The target was the REJ domain-containing protein.

Target sequence: MSLLLLLSGTSTPVFAGSEDVVVENAWSRASIGVNRPGAAYMTVRNTGEDTVTLTGLTTPLAMMPEIHETKTNAEGVSSMAPAGEITIEPGQSVALKPGGLHAMLMKLQNPMIEGETFPLTLTFSDGGEVTVEVPILGIAARGPES

Starting minibinder sequence: GVEILFRVPKQILQNKEVLYFLEPEFDKPEDGLIVVIYVSPKRDVDILVASPAKKKVLKDVKDAGIIVEADVVYRLRIERTGDRVRWTIERA

Predicted structure:
């Protein structure tokens, strides 16, 4: 009589990645024509159980969307650098907000006009994408609500 | 008046545009400003000053008269009287 051994897989797939990402409170400011970059802000929340990595942005509005970070040092000096990829741990959020991380929309194809919206797609290291419609507020706006 | 200190690191100046949206500290909320500093790929500087309380642009300066050098700290001073804005920019 033959003994049949069934080997079950030992790995429990942790199914997270970009499908568990929620984008909240997206907004942007009107631009100064097309000859200046635009800026957009949002909160990116990882509701899943795996770490996700935001690797880039795309939009038909701009040819060179990038994530940048503004930092102000202890001497009060503000500087900016590309943020690179952004890792978001399970259950955590990353805020893109004035004075910190932001979506820099370089090489605008059209002006950003208050009252309009545009699509912005976040790309992740797992190959997934999340698209949000971003409202365009006034140049002096501080967020989606006053 | 308010004072903004800023620099542009060399890794971002490689023929790229740089845009700062800065909100310097203020004593009263109605005196708050948004200061937009644009550095062109040719390193020319434009400055825009807006009032959130009045929901409008107070000053729009094209070509502030400097060429940005990488990693050099600049001092932008802004003095506001009502809707009028005076400004200077210099190496810190």
């Amino acid at each position: 009589m033959s003994l049949l051994l069934l080997l079950s897989g030992t790995s429990t797939p942790v199914f997270a990645g970009s499908e568990d990402v929620v984008v909240e409170n997206a907004w942007s400011r009107a631009s100064i024509g097309v000859n200046r970059p635009g800026a957009a802000y949002m909160t990116v929340r990882n509701t899943g159980e795996d770490t996700v990595t935001l690797t880039g942005l795309t939009t038909p509005l701009a040819m060179m969307p990038e994530i940048h970070e503004t930092k102000t040092n202890a001497e009060g000096v503000s500087s900016m650098a590309p943020a690179g990829e952004i890792t978001i741990e399970p259950g955590q959020s990353v805020a893109l907000k004035p004075g910190g991380l932001h979506a820099m929309l370089m090489k605008l194809q059209n002006p950003m006009i208050e009252g309009e919206t545009f699509p912005l797609t976040l790309t992740f290291s797992d190959g997934g994408e999340v698209t949000v419609e971003v409202p365009i507020l006034g140049i002096a706006a501080r967020g989606p609500e006053s | 008046g308010v004072e903004i200190l800023f620099r542009v690191p060399k890794q971002i100046l490689q023929n790229k545009e740089v845009l700062y949206f800065l909100e310097p500290e203020f004593d009263k909320p109605e005196d708050g400003l948004i200061v937009v500093i644009y550095v062109s790929p040719k390193r020319d500087v434009d400055i825009l000053v807006a009032s959130p309380a009045k929901k409008k642009v107070l000053k729009d300066v094209k070509d502030a008269g400097i060429i940005v050098e990488a990693d050099v700290v600049y001092r932008l001073r802004i003095e506001r009287t009502g809707d009028r804005v005076r400004w200077t920019i210099e190496r810190a």

The binding outcomes below were computed from predicted structures, and nothing was measured.

With P29E, A50L and S51D in the binder, predicted binding came out about equal to the starting design's. On strand 4, the larger L50 reached target I139 as well as A140, but binder E23 lost its salt bridge to target R29. Position 29 still had no stable contact, and 51 still only grazed the target. The starting design remained the current lead.

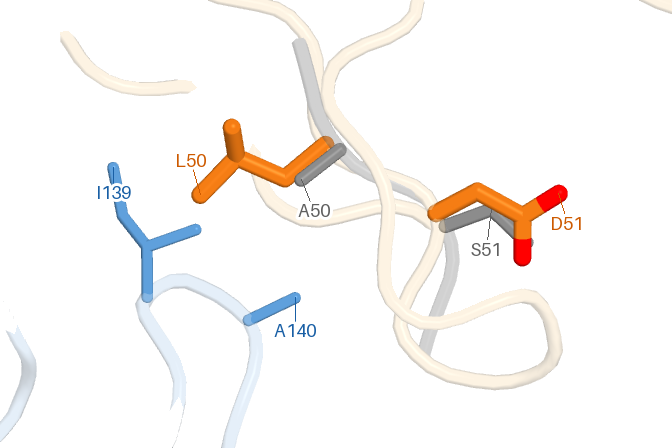
A50L and S51D beside target I139 and A140, with old side chains gray, new ones orange and target residues blue. Each close-up shows one of several predicted models, with close polar atoms joined by dashes; only those that persist from model to model count as bonds in the text.

Following F6L, I12V and V73L, the target was predicted to be bound far worse than by the current lead. Both new leucines kept the old contacts. In the binder's helix, I12 had rested against target M80, A81 and P82, which the shorter valine hardly reached. That lost nonpolar packing was a plausible cause, though I12V was not tested alone.

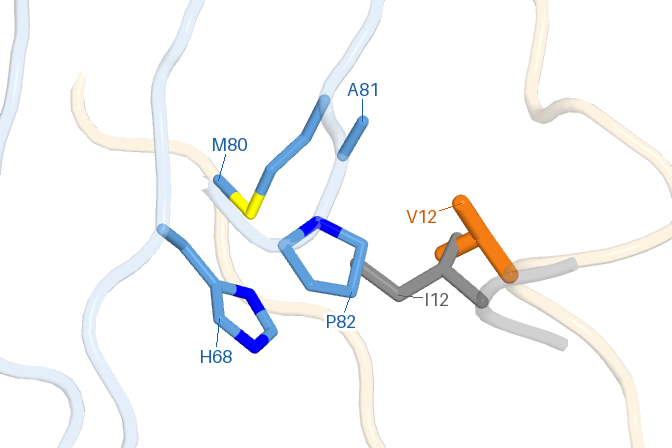
I12V near target H68, M80, A81 and P82.

Modelling said that F6G, I12V and K56M greatly weakened the interface. V12 again fell short, holding only target A81, and G6 gave up the packing against target S78. Glycine may also have loosened the binder's first strand. Position 56 stayed at the margin of the interface.

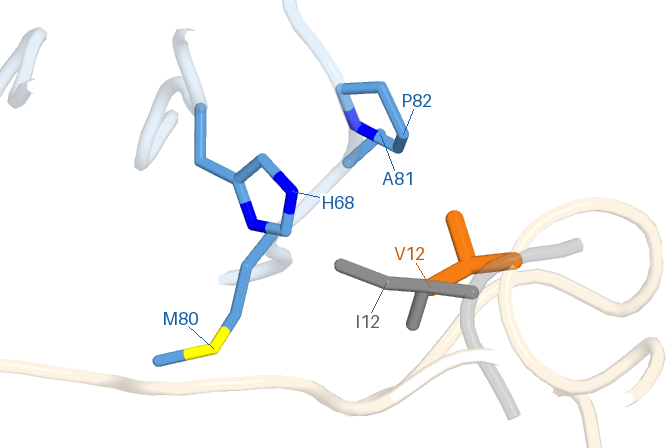
I12V in this variant, with target H68, M80, A81 and P82.

Predicted binding after F6T, R7H and Y20H was sharply reduced. T6 gained hydrogen bonds to target S78, and H7 kept the arginine's contacts. In the binder's loop, however, H20 lost the tyrosine's packing against target T70 and its hydrogen bond to the backbone of target M80, suggesting that histidine was too short to span this site.

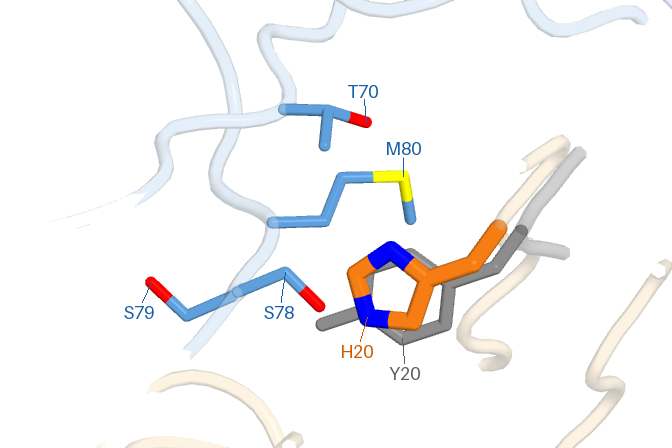
Y20H beside target T70, S78, S79 and M80.

The computed effect of L22F, E23M and D46E on binding was favorable. F22 stayed against target S78. M23 exchanged salt bridges with target R29 and R142 for packing against P98 and R142, while the longer E46 kept its salt bridge to target R36 and also lay against that residue. Added packing may have outweighed the lost charge pairs. All three mutations were carried into the current lead.

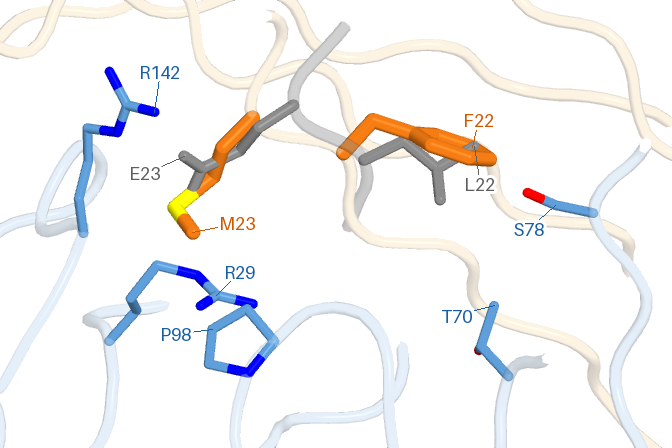
E23M and L22F among target R29, T70, S78, P98 and R142.

For P24Q, Y38F and E46D, the prediction in short was no real change. Q24 gained a hydrogen bond to target S78, F38 still lay against target R36 and P37, and D46 kept the salt bridge. The binder shifted, gaining some loop contacts while its I12 left target A81 and P82. The current lead was kept.

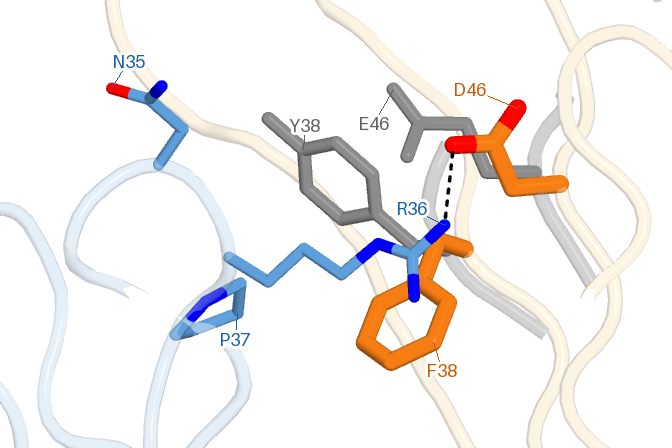
Y38F and E46D beside target N35, R36 and P37.

With F6D, F21K and P52F, predicted binding came out far weaker than for the current lead. Binder F21 had leaned on target R29 and P98, and binder P52 on target R142. The variant could not be placed reliably, so its contacts were unknown. A lysine near target R29 might have been repelled, but that was conjecture.

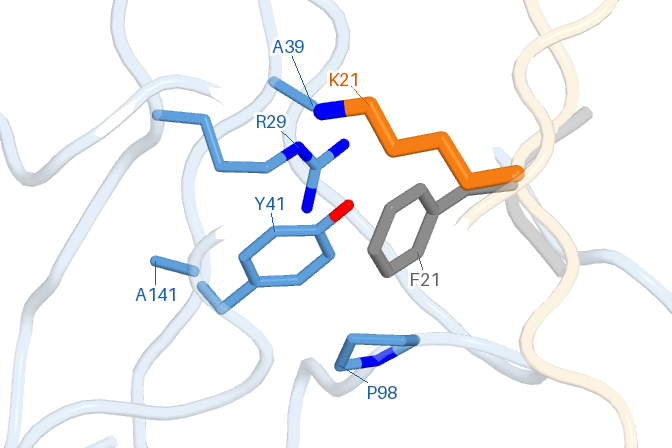
F21K, with the variant laid onto the earlier design's pose, near target R29, A39, Y41, P98 and A141.

Following L5K, E17D and P52N, the target was expected to be bound about as well as by the current lead. K5 preserved the backbone pairing with target S78 and the packing against G76 and V77, probably through its long aliphatic stem. K5 and N52 added hydrogen bonds to the target backbone at E75 and A140, respectively, and D17 reached target M106. These extra contacts brought no clear gain, and the mutations were set aside.

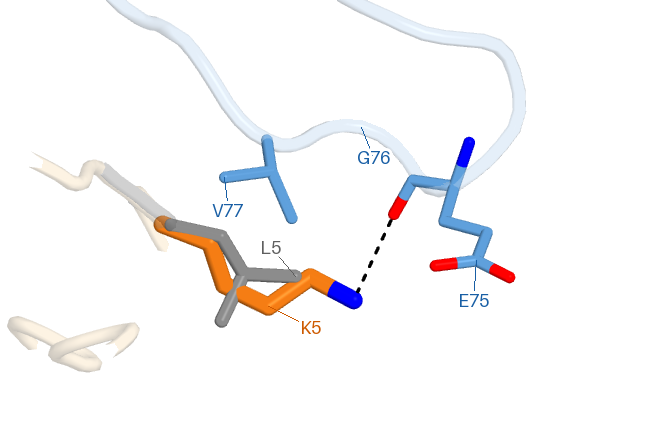
L5K beside target E75, G76 and V77.

According to the model, F6D, K16R and L48F weakened the interface. Although still positive, R16 lost the lysine's salt bridge to target E66. F48 met target I32 where leucine had met I139, and D6 formed a hydrogen bond to target S78. The whole binder shifted, with its R7, P9 and I12 each losing a contact, so no single mutation could be blamed.

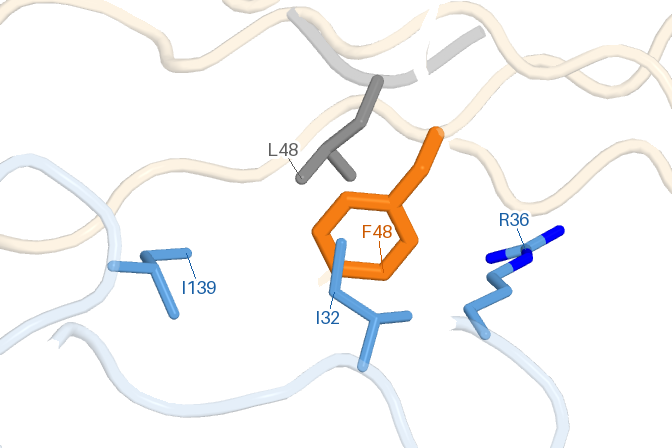
L48F among target I32, R36 and I139.

Modelled binding after R7K, Y38I and S51E was reduced. K7 retained the contacts with the target strand from V77 to S79, I38 still touched target R36 and P37, and E51 remained peripheral. The contacts did not explain the decline, though a flat ring at binder position 38 may suit arginine and proline better than a branched side chain does.

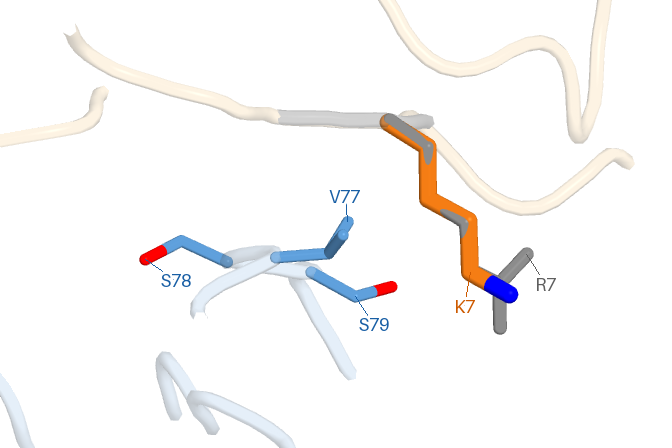
R7K along target V77, S78 and S79.

The predicted effect of F21P, Y38F and D60N was neutral. Binder position 21 moved from target R29 and P98 to H102, and N60 made a hydrogen bond to target R36 in place of a salt bridge. F38 again kept the tyrosine's contacts, suggesting that the hydroxyl was dispensable. The current lead stood.

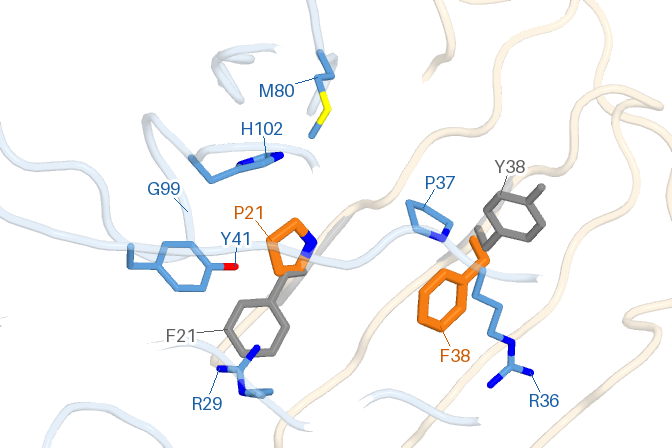
F21P and Y38F with target R29, R36, P37, Y41, M80, G99 and H102.

In short, F6N, F21A and E46Q were predicted to make binding much worse. Alanine removed the ring that had met target R29 and P98, and glutamine removed the charge paired with target R36. Either loss could have mattered, as could the change in the binder's first strand, but no trustworthy arrangement of the complex emerged to show which.

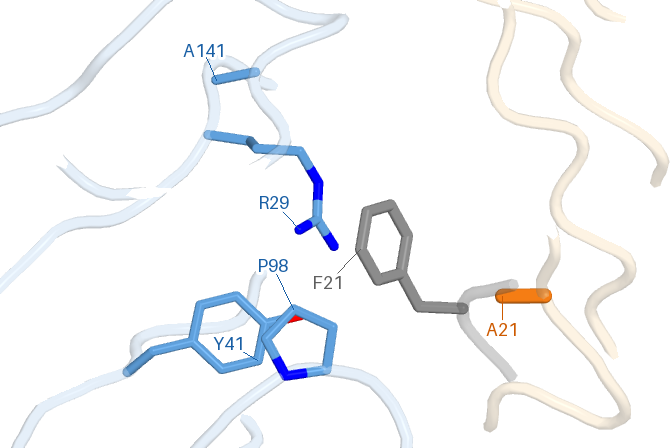
F21A, with the variant superimposed on the earlier design's pose, near target R29, Y41, P98 and A141.

With E17D, L19D and Y38F, computed binding came out level with the current lead, which was retained. D17 stayed against target P37, and F38 against target R36 and P37. D19 lost target P37 but kept M104. Tolerance of an acid in place of leucine suggested that this part of the binder's loop was not tightly buried.

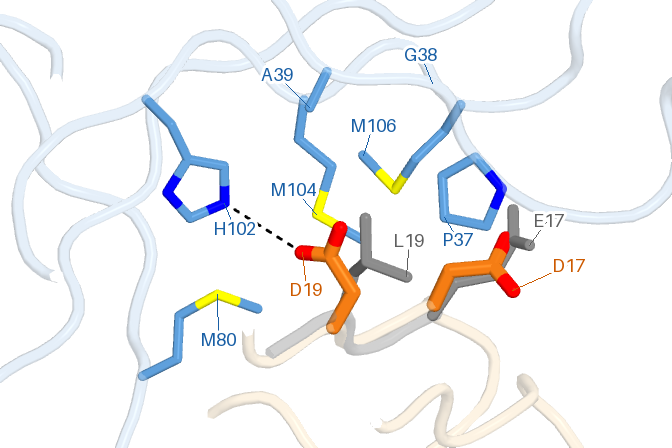
L19D and E17D near target P37, G38, A39, M80, H102, M104 and M106.

Following P29E, V36K and A50L, the target was predicted to be bound better than by the current lead. L50 extended the alanine's contact with target A140 to the hydrophobic I139. Binder positions 29 and 36 had lacked stable contacts; now E29 brushed target R142, and K36 sat near target R29, normally an unfavorable pairing of like charges. The binder also shifted, bringing its Y20 onto target N35, R36 and P37 and separating its K16 from target E66. P29E and A50L had earlier been neutral alongside S51D in the starting design, so the gain may have depended on the combination and the new pose. This variant became the current lead.

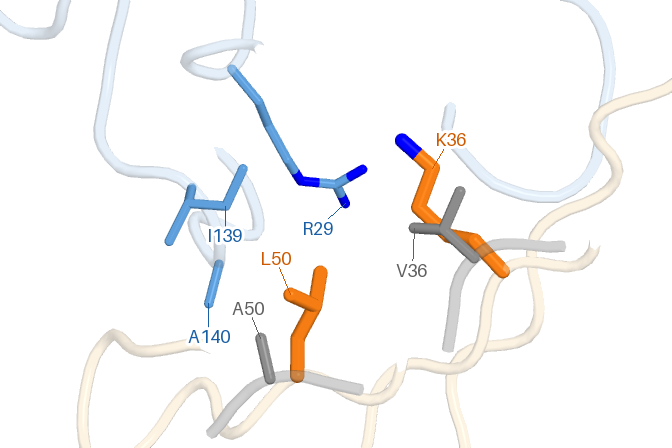
A50L and V36K with target R29, I139 and A140.

The model indicated that F21L left the interface about as strong as before. In the shifted pose, binder F21 had lain against target H68, P82 and M106, whereas leucine only skimmed target M80. Binder I12 regained target P82. The ring's contacts thus seemed replaceable, but the mutation was not adopted.

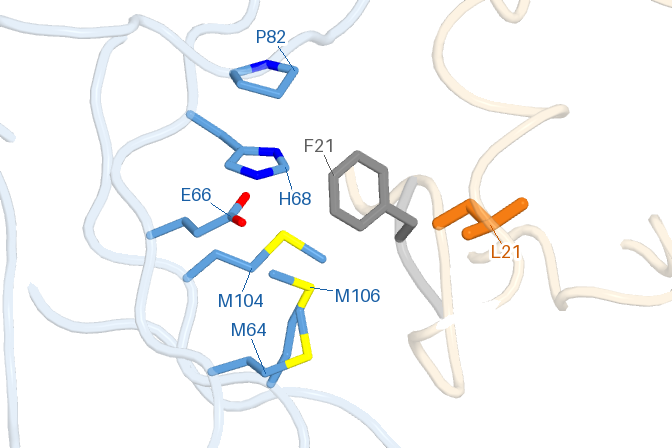
F21L near target M64, E66, H68, P82, M104 and M106.

Binding after F6W, E17D and K62A was tentatively predicted to be unchanged. W6, like the phenylalanine, made only glancing contact with target V77 and S78. D17 lost a hydrogen bond with target K107, while A62 removed a positive charge near target R36. These effects may have been small or may have cancelled, and the current lead stayed.

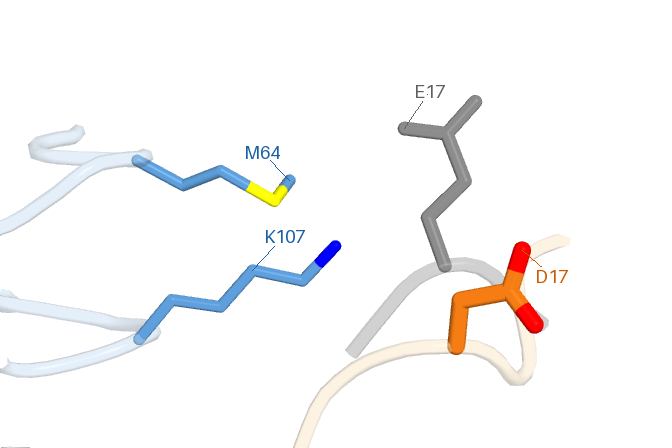
E17D with target M64 and K107.

The modelled effect of L5A, Y20F and S51T was detrimental. A5 kept the backbone pairing with target S78 but no longer reached G76. The binder shifted, with position 20 leaving target N35, R36 and P37 for S78, S79 and M80, and binder F21 and F22 both lost packing. T51 stayed marginal. The smaller side chain at 5 or the missing hydroxyl at 20 could have contributed.

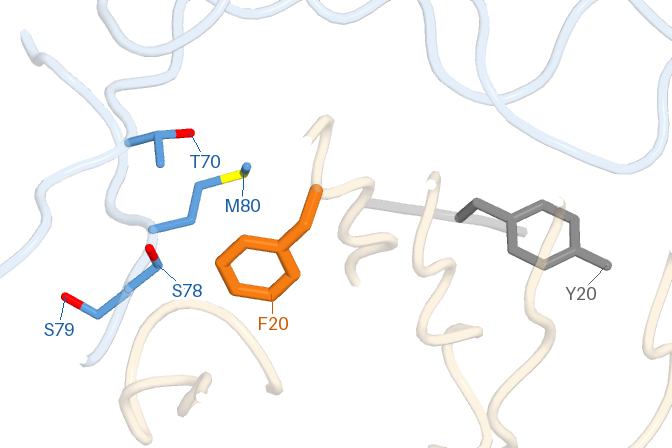
Y20F, with the old binder laid onto the new pose, beside target T70, S78, S79 and M80.

For F21Y, L33S and K55E, the prediction in brief was little or no change. Y21 gave up the phenylalanine's packing against target H68, P82 and M106 and only brushed M80 and M104. Binder positions 33 and 55, on strands 3 and 5, had little contact to lose. As with F21L, the old ring's contacts appeared dispensable, and these mutations were not kept.

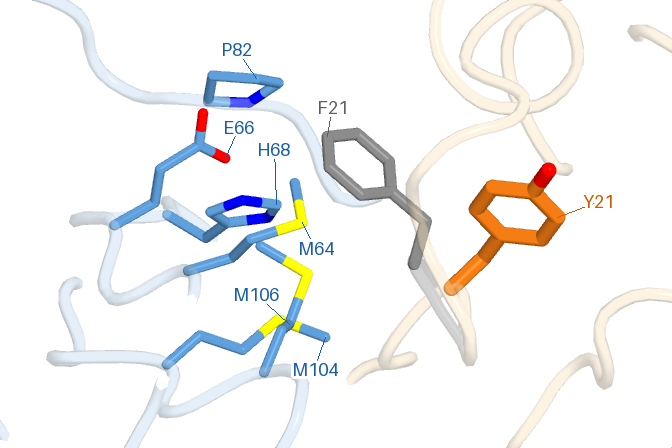
F21Y near target M64, E66, H68, P82, M104 and M106.

With P24L, predicted binding came out stronger than for the current lead. Proline had scarcely reached target T70 and M80, whereas leucine settled against T70, S78, S79 and M80. It probably filled that surface better, and removing a proline may also have suited the binder's second strand. Binder Y20 moved from the target loop around R36 to M64, H68 and M106, forming a hydrogen bond with H68. The gain belonged to this single mutation, and the variant became the current lead.

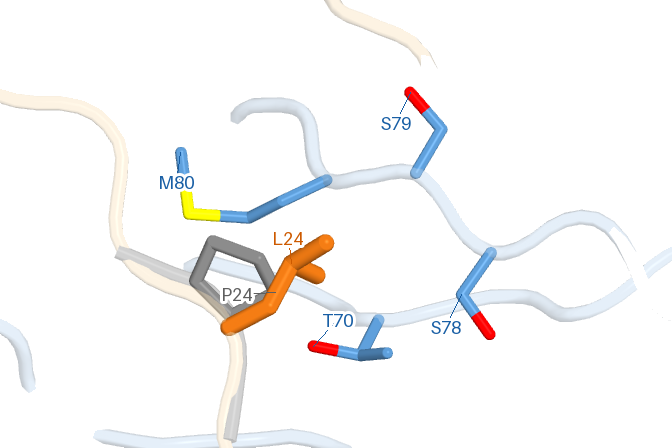
P24L beside target T70, S78, S79 and M80.

The best design overall carried L22F, E23M, P24L, P29E, V36K, D46E and A50L, and was predicted to bind far better than the starting design.

Final sequence: GVEILFRVPKQILQNKEVLYFFMLEFDKEEDGLIVKIYVSPKRDVEILVLSPAKKKVLKDVKDAGIIVEADVVYRLRIERTGDRVRWTIERA

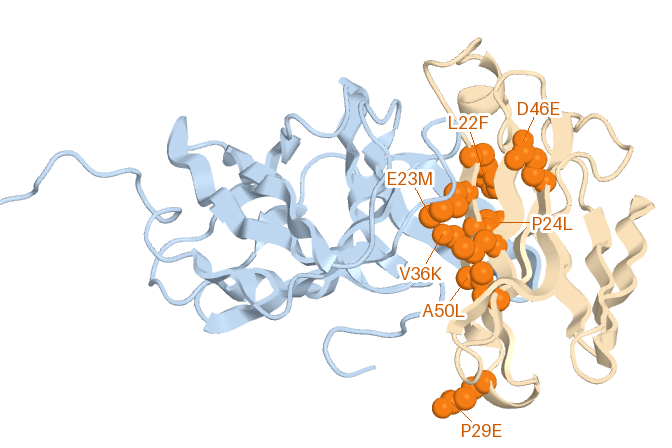
The whole final complex, with the target pale blue, the binder pale orange and side chains that differ from the start as orange spheres.

The predictions favored a binder that paired its backbone with target S78 through positions 5 and 7 and covered the neighboring surface with nonpolar side chains. Binder L24, against target T70 and S78 to M80, had the clearest support. Binder F22 and M23, and L50 on target I139 and A140, arrived only in groups of mutations. The target's arginines were met by acids: binder E46 and D60 paired with R36, binder E25 with R29, and binder D27 with R142. Tyrosine at binder position 20 and an aromatic ring at 38 also appeared preferable.

The predictions disfavored variants that shortened binder I12 in the starting pose, replaced binder R7 or Y20, or put a nonaromatic residue at binder position 6, although each of these changes came with others. Binder position 21 tolerated proline, leucine and tyrosine, while the variants carrying lysine or alanine there were predicted to bind far worse.